# A nanobody against a peptidase S24/S26 domain protein

The nanobody covered a patch of strands and loops on its target, a peptidase S24/S26A/S26B/S26C domain-containing protein, of which the sequence here may be a single domain. That surface combined aliphatic side chains, several charged residues and a loop near the C terminus bearing an exposed phenylalanine. All structures and changes in binding described here were computed, and none was checked by experiment.

Target sequence: MLDSAASRVARGETVRFRPTGNSMVPLIRSRQLVTVAPVDKATLAVGDVVLARVAGTVYLHKVTAIAGERVQIGNNRGRINGWTSRDRIFGRCVEVDEAPFTNPGAR

Starting nanobody: EVQLVESGGGLVQPGGSLRLSCVGSGRVFKALAMGWYRQAPGQEPEFLARIRYLGSTEYADSVKGRFTISRDLAKSTVYLQMDYLKPEDTAVYYCNAYFLSGNRNAWGQGTQVTVSS

Folding the sequences together gives this model.
Amino acid sequence: MLDSAASRVARGETVRFRPTGNSMVPLIRSRQLVTVAPVDKATLAVGDVVLARVAGTVYLHKVTAIAGERVQIGNNRGRINGWTSRDRIFGRCVEVDEAPFTNPGAR
Amino acid sequence: EVQLVESGGGLVQPGGSLRLSCVGSGRVFKALAMGWYRQAPGQEPEFLARIRYLGSTEYADSVKGRFTISRDLAKSTVYLQMDYLKPEDTAVYYCNAYFLSGNRNAWGQGTQVTVSS
Repeated sequence: MLDSAASRVARGETVRFRPTGNSMVPLIRSRQLVTVAPVDKATLAVGDVVLARVAGTVYLHKVTAIAGERVQIGNNRGRINGWTSRDRIFGRCVEVDEAPFTNPGAR
Repeated sequence: EVQLVESGGGLVQPGGSLRLSCVGSGRVFKALAMGWYRQAPGQEPEFLARIRYLGSTEYADSVKGRFTISRDLAKSTVYLQMDYLKPEDTAVYYCNAYFLSGNRNAWGQGTQVTVSS
């Protein structure tokens, strides 16, 4: 449950879990193991994948825009969830299990 | 925005050791993983080792036990210690940083390692 993960990360825990759904493909595939760590909110940037609350709902989605204290959250399929405040950004995705996500090398 | 610079390559005899360094700049601190690949002429790039954001490591079977990846976070530097080198290890060695956003990889320019009698 994303709400439980959000509470734990907000308390300073690093959490690992397997989110479901396809809203973040190909960055994160359904049931791929992810690691979310507490984030220094001053370091947030567009493109970060974050655990955030937008209008009462917790998402593991990406930062699509930043304007001062306001942060816009959206999925990787073009849907915008909305704007929220920096203090509603609980953590940043810092690892994704590479076993189901194949990276054949860049060269 | 991220630049990676490898150093430490050179000529070494079979059985010898080398330590490669990769200094990162810019937003390298956001990388989910940093690691090493190598490419010999006419071959596909080969994954060797990676160290993930939280410190866990992974090695290709071909180098496990001989190569060790490590890092110094204060210097934004990743290392590859290579021991018991064989002629088959001759290649250009590349440092890599992987970023989740956009499935992006940053690569260094490469450093030549030659293992020859």

Residues are numbered sequentially along each chain, without an antibody numbering scheme. Each variant was built on the baseline, the best design up to that point, and compared with it.

## CDR2 and CDR1 along the target's strands

The first variant combined R to H at position 52 with G to F at position 55, both in CDR2, and was disfavored by the calculation. The binder's R52 had rested against the target's E95, while G55 had no consistent contact. The variant could not be placed reliably, so its contacts were unknown. A shorter side chain at 52 or added bulk at the flexible glycine could each have been responsible.

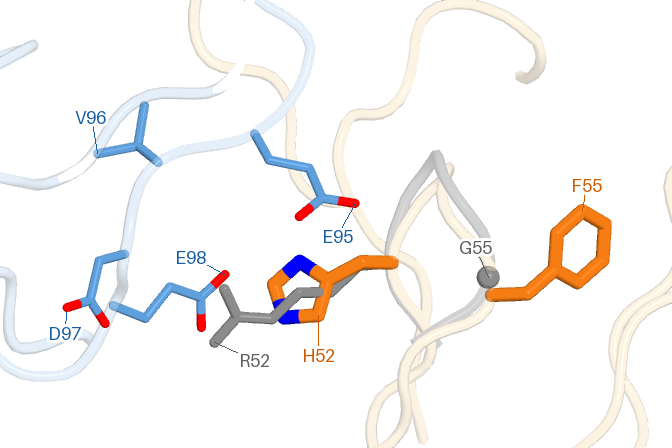
R to H at 52 and G to F at 55, overlaid on the earlier design's pose near target E95, V96, D97 and E98, with old side chains gray, new ones orange and target residues blue. Throughout, dashed lines are the polar contacts of just the one model drawn; a bond that most other predictions lack is treated as absent in the text.

With K to R at position 30 in CDR1 and N to H at position 105 in CDR3, predicted affinity was essentially unchanged. The binder's K30 had formed a salt bridge with the target's D48 and a hydrogen bond to the backbone of T43, but also lay near the like charge of R92. Arginine preserved the positive charge, and presumably both the attraction and the repulsion. N105 had made no lasting contact. The variant's pose was uncertain, and the baseline was retained.

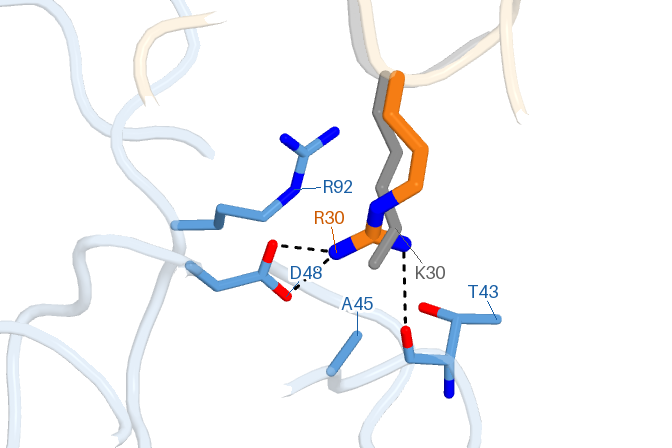
K to R at position 30, with target T43, A45, D48 and R92.

Changing Y to T at position 98 in CDR3 was predicted to impair binding. The tyrosine had packed against the target's F101, one aromatic ring on another. No dependable pose emerged with threonine, whose short, branched side chain probably could not cover the same surface.

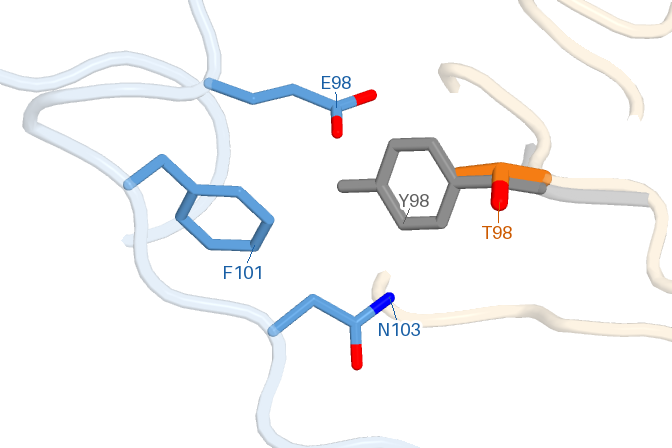
Y to T at position 98, overlaid on the earlier design's pose, with target E98, F101 and N103.

Predicted affinity decreased with L to N at position 54 in CDR2. The leucine had lain against the target's V94 and E95, and its backbone had hydrogen-bonded to E95. Asparagine is similar in size but polar, and so was plausibly a poorer neighbor for valine, although the model was too uncertain to show its contacts.

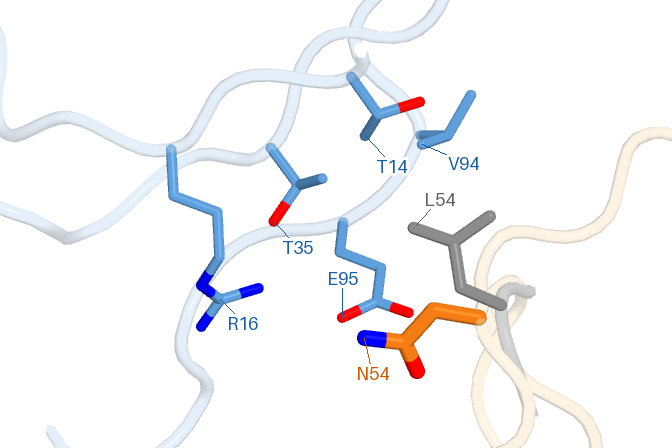
L to N at position 54, overlaid on the earlier design's pose, with target T14, R16, T35, V94 and E95.

## The aliphatic patch and its surroundings

The calculation disfavored L to F at position 32 together with L to I at position 100. In CDR1, L32 had covered the target's V94, E95 and V96. In CDR3, L100 had nestled among the target's L27, I28, V49, C93 and V96. Both changes preserved hydrophobicity while altering shape, which may have spoiled the fit. The variant had no well-defined pose, and the two effects could not be separated.

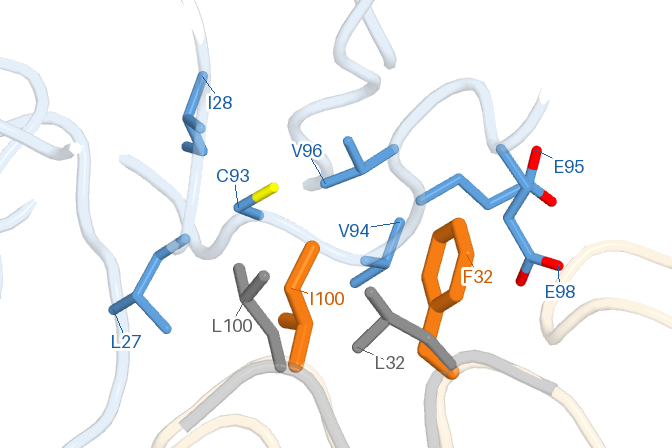
L to I at 100 and L to F at 32, overlaid on the earlier design's pose, with target L27, I28, C93, V94, E95, V96 and E98.

A single change of L to F at position 100 lowered predicted affinity. The leucine's packing in the aliphatic patch gave way to an unresolved binding mode. Since phenylalanine is also hydrophobic, the likely problem was its larger, flat ring in a space suited to a compact side chain.

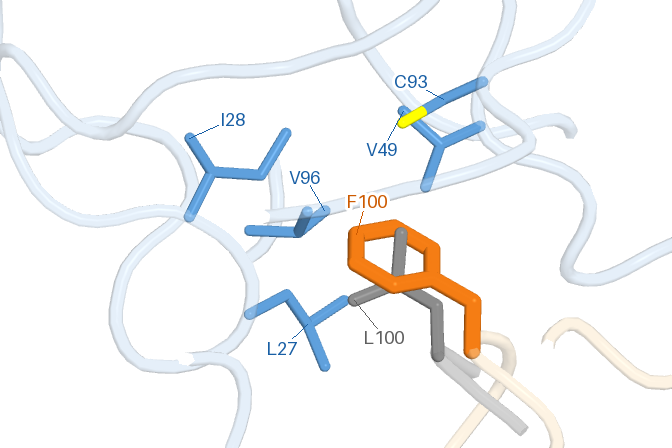
L to F at position 100, with target L27, I28, V49, C93 and V96.

G to V at position 102 in CDR3 was predicted to weaken binding. The glycine had only grazed the target's L27, and the valine variant could not be positioned with confidence. So little contact did not explain the result, though valine may have restricted a backbone turn that glycine allowed.

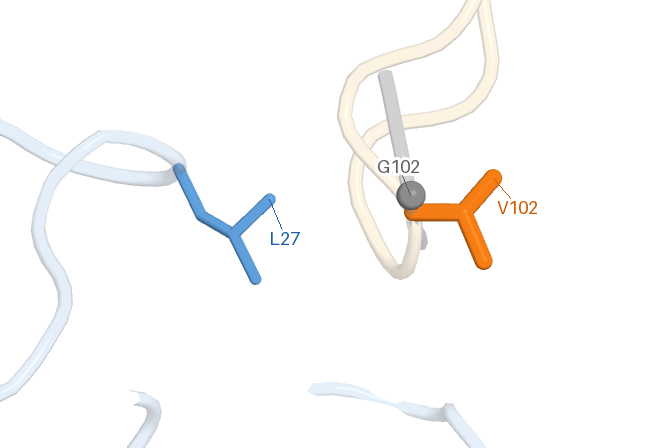
G to V at position 102, beside target L27.

## Contacts at the acidic strand and the C-terminal loop

Predicted affinity fell when R was changed to G at position 52. This removed the CDR2 side chain that had leaned on the target's E95, and the resulting pose was unreliable. Here the change stood alone, unlike the earlier histidine, suggesting that arginine contributed through its reach, its positive charge near an acidic stretch, or both.

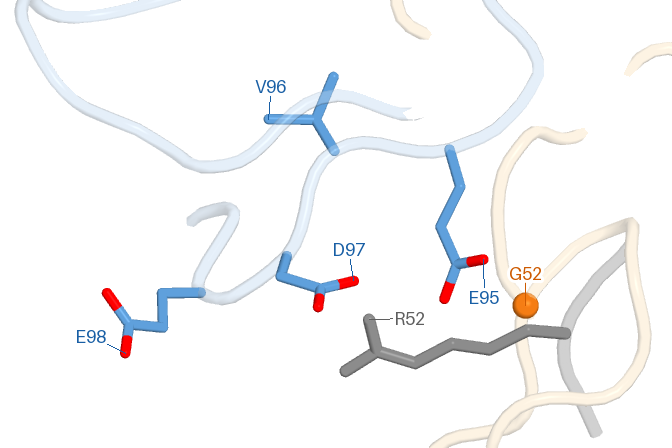
R to G at position 52, with target E95, V96, D97 and E98.

Y to N at position 98 was disfavored by the calculation. The ring that had met the target's F101 was replaced by a small amide, and no clear pose was found. Together with the threonine variant, this suggested that hydrogen-bonding ability could not substitute for aromatic surface here.

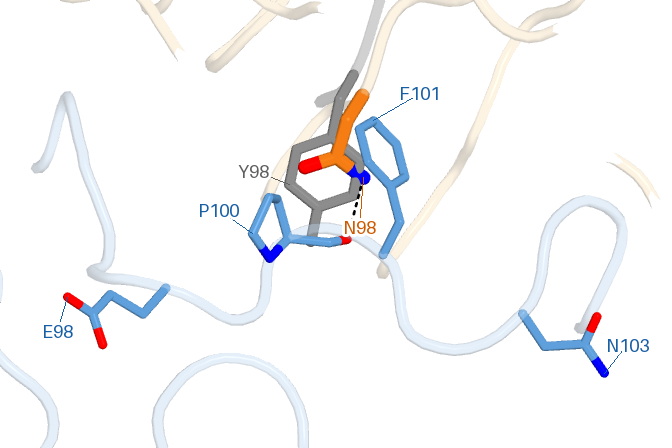
Y to N at position 98, with target E98, P100, F101 and N103.

## CDR1 at the charged edge, CDR3 along the loop

K to H at position 30 was predicted to improve binding. Histidine kept the hydrogen bond to the backbone of the target's T43 and exchanged the salt bridge with D48 for a hydrogen bond. The like-charge encounter with the target's R92 disappeared. A largely neutral ring thus seemed to satisfy the polar partners without the repulsion expected for lysine or arginine.

Contacts also shifted elsewhere. The binder's R27 came to rest on the target's A45, framework Y37 hydrogen-bonded to the backbone of the target's T102, and the binder's Y53 hydrogen-bonded to R92. The binder's L54 lost both its packing and its backbone bond with E95. This variant became the baseline.

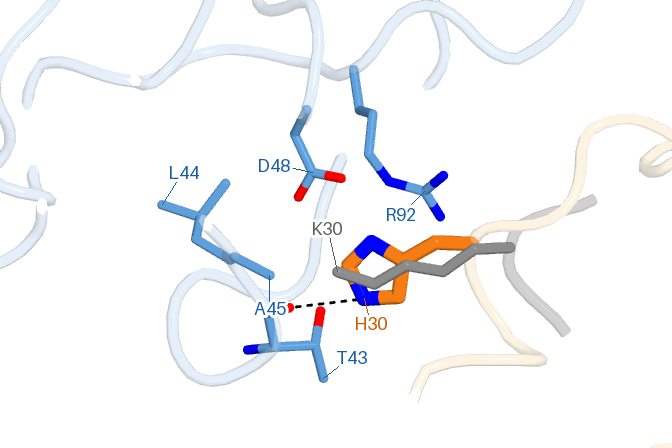
K to H at position 30, with target T43, L44, A45, D48 and R92.

Predicted affinity increased with R to N at position 27 in CDR1 and Y to F at position 98. Asparagine still touched the target's A45 but lacked the arginine's hydrogen bond to the backbone of V46. Phenylalanine retained the tyrosine's packing on the target's P100 and F101 while giving up A99. Meanwhile, the binder's H30 and L100 gained packing on the target's D48 and I28, respectively, and L32 drew away from E95.

The tyrosine hydroxyl appeared dispensable, consistent with a mainly nonpolar role for the ring. Neither change could be credited individually, and both were carried into the new baseline.

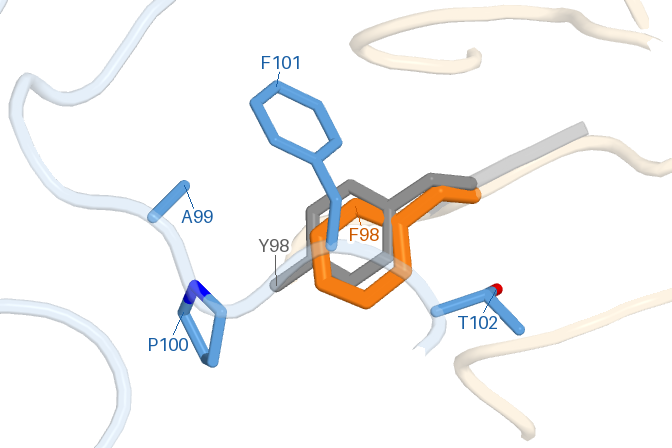
Y to F at position 98, with target A99, P100, F101 and T102.

Changing N to Y at position 105 was predicted to impair binding. In the current baseline, the asparagine hydrogen-bonded to the target's T102. Tyrosine instead bonded to the backbone of the target's P100, F101 and T102 and packed on F101. The binder's L32 also regained E95, and Y37 bonded to the backbone of the target's F101. These added contacts did not account for the outcome, and showed that a busier interface need not be favored.

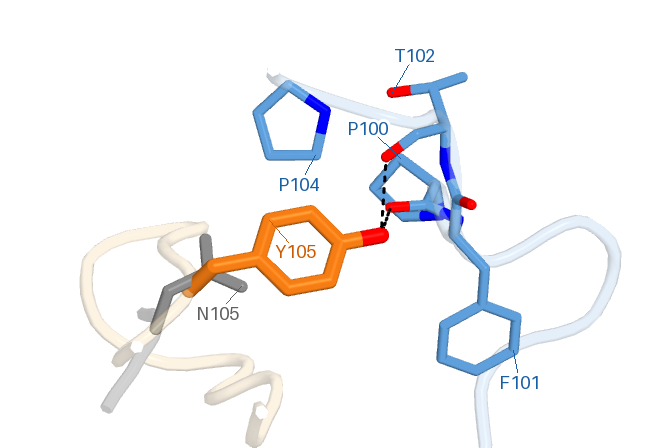
N to Y at position 105, with target P100, F101, T102 and P104.

H to D at position 30 produced a large decrease in predicted affinity. The histidine had packed against the target's T43, D48 and R92, hydrogen-bonding to the T43 backbone and to D48 while its own backbone bonded to R92. With aspartate, the model no longer settled on a pose. A negative charge beside D48 and the loss of the ring were plausible causes. Between oppositely charged target residues, neither charge had matched histidine.

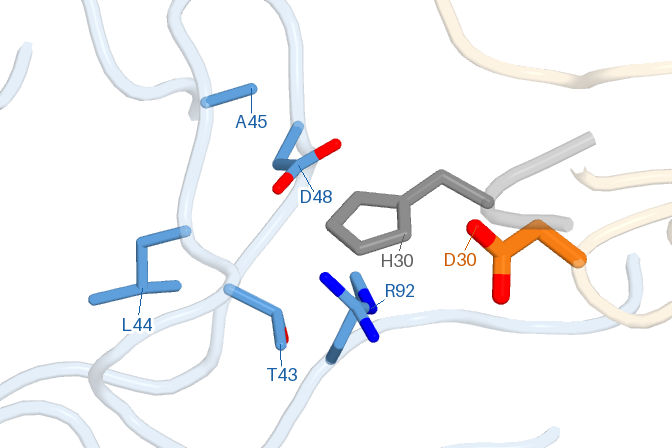
H to D at position 30, with target T43, L44, A45, D48 and R92.

## The central strand and the loops around it

The calculation strongly disfavored Y to T at position 53 in CDR2. Tyrosine had served a dual role, hydrogen-bonding to the target's R92 and packing on V94. Threonine also carries a hydroxyl but probably lacked the length and surface to do both jobs. Its contacts could not be established.

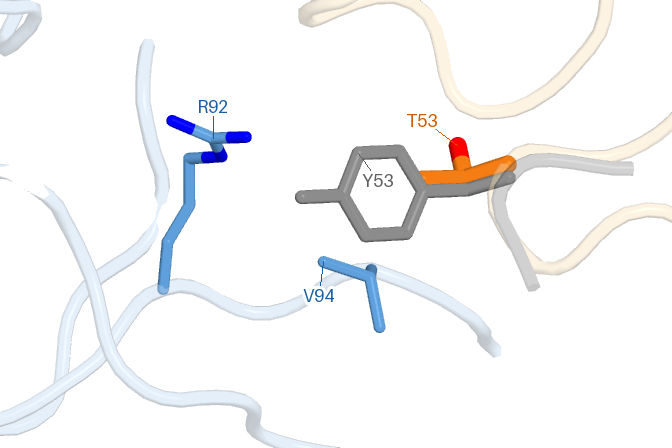
Y to T at position 53, with target R92 and V94.

Predicted affinity dropped sharply with L to Y at position 100. The leucine had still occupied the patch formed by the target's L27, I28, V49, C93 and V96, whereas the tyrosine variant had no trustworthy placement. As with phenylalanine, the ring was probably too bulky, and here it also brought a polar hydroxyl toward nonpolar neighbors.

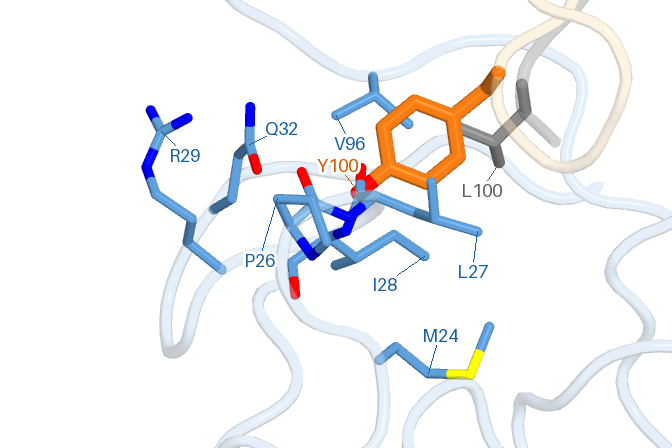
L to Y at position 100, overlaid on the earlier design's pose, with target M24, P26, L27, I28, R29, Q32 and V96.

L to D at position 54, paired with S to A at position 101 in CDR3, was predicted to impair binding severely. The binder's L54 had packed on the target's V94, and S101 had hydrogen-bonded to the backbone of G47. Aspartate put a charge in place of a hydrophobic contact, near the target's acidic E95, while alanine removed the serine hydroxyl. The pose was indeterminate. The earlier asparagine result made position 54 a reasonable suspect, but did not exclude a cost at 101.

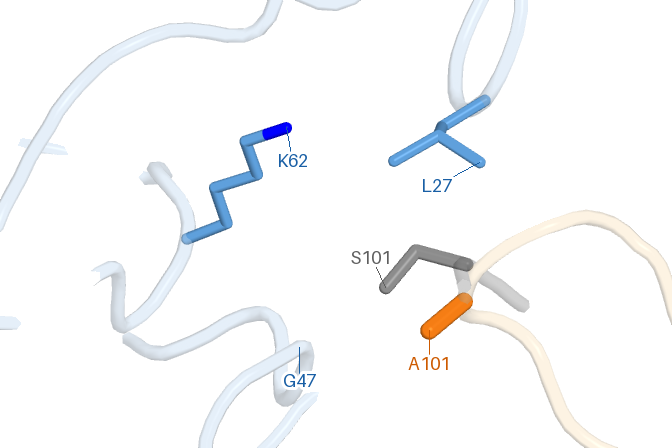
S to A at position 101, with target L27, G47 and K62.

F to D at position 29 in CDR1 was favored by the calculation. Both side chains made only marginal contact with the target's R92. Elsewhere, the binder's N103 gained packing on the target's P100, and S101 lost its hydrogen bond to the G47 backbone. Direct contacts offered little explanation, although longer-range attraction to R92 or a change in CDR1 shape was possible. The aspartate was kept in the baseline.

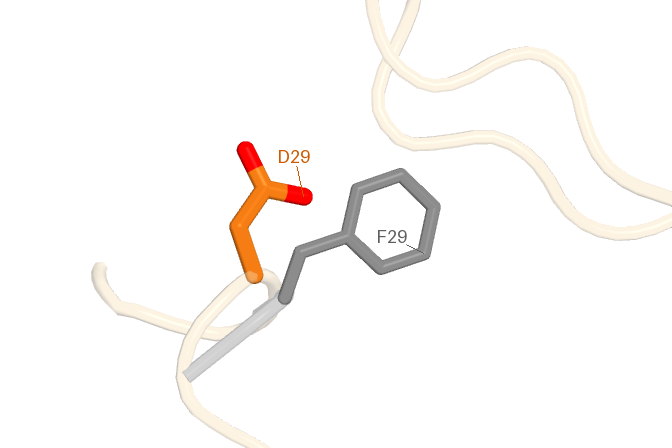
F to D at position 29, with no target residue near enough to be drawn.

The combination of F to W at position 98 and N to T at position 105 decreased predicted affinity. Tryptophan kept the phenylalanine's packing on the target's P100 and F101 and extended it to A99. Threonine, like asparagine, hydrogen-bonded to the target's T102. However, the binder's Y37 and N103 lost their packing on the target's T102 and P100, respectively. The larger ring may have displaced neighboring contacts, but its effect could not be separated from that of threonine.

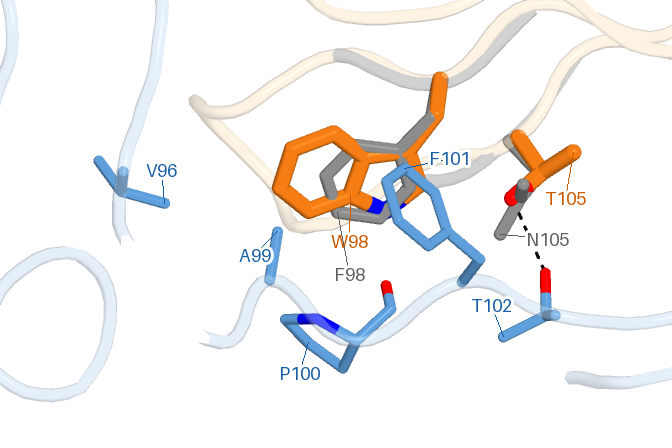
F to W at 98 and N to T at 105, with target V96, A99, P100, F101 and T102.

## The interface as a whole

The best design overall carried R to N at position 27, F to D at position 29, K to H at position 30 and Y to F at position 98. It was strongly favored over the starting nanobody by the calculation, and its interface was modeled with confidence.

Final nanobody: EVQLVESGGGLVQPGGSLRLSCVGSGNVDHALAMGWYRQAPGQEPEFLARIRYLGSTEYADSVKGRFTISRDLAKSTVYLQMDYLKPEDTAVYYCNAFFLSGNRNAWGQGTQVTVSS

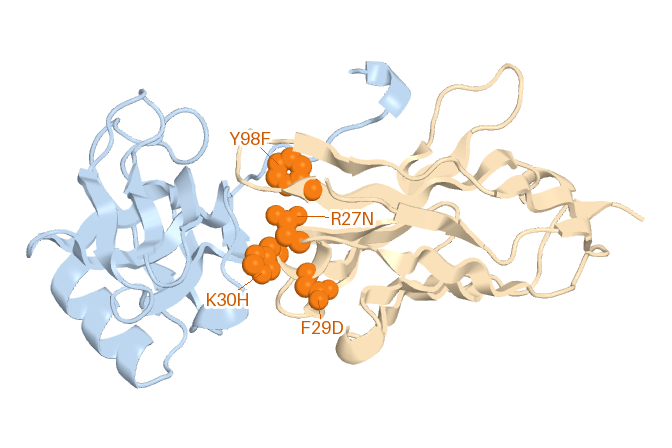
The final complex, with the target pale blue, the binder pale orange and side chains that differ from the start shown as orange spheres.

On the target's aliphatic patch, the predictions favored leucine at binder position 100, which finally contacted L27, V49, C93 and V96, over either aromatic replacement. Along the adjoining strand, they favored tyrosine at 53 to span the target's R92 and V94, and hydrophobic leucine at 54 against V94. The binder's L32 also covered this strand, though it was never varied alone. Between the target's D48 and R92, the preferred residue at 30 was histidine, able to pack and hydrogen-bond without a full charge.

At the target's P100 and F101, the predictions favored a medium-sized aromatic ring at 98, with phenylalanine in the best design. The binder's A33, R50 and R52 also packed on F101, and arginine was preferred to glycine at 52. The target's T102 was held by the binder's N105 and by framework residues Y37 and W107. Away from the main contacts, the calculation preferred aspartate at 29 and glycine at 102, for reasons that remained uncertain.

The predictions argued against charge at 30, especially negative charge, and against small polar residues at 53, 54 or 98. They also disfavored aromatic bulk at 100 and tyrosine at 105, even though the latter added contacts.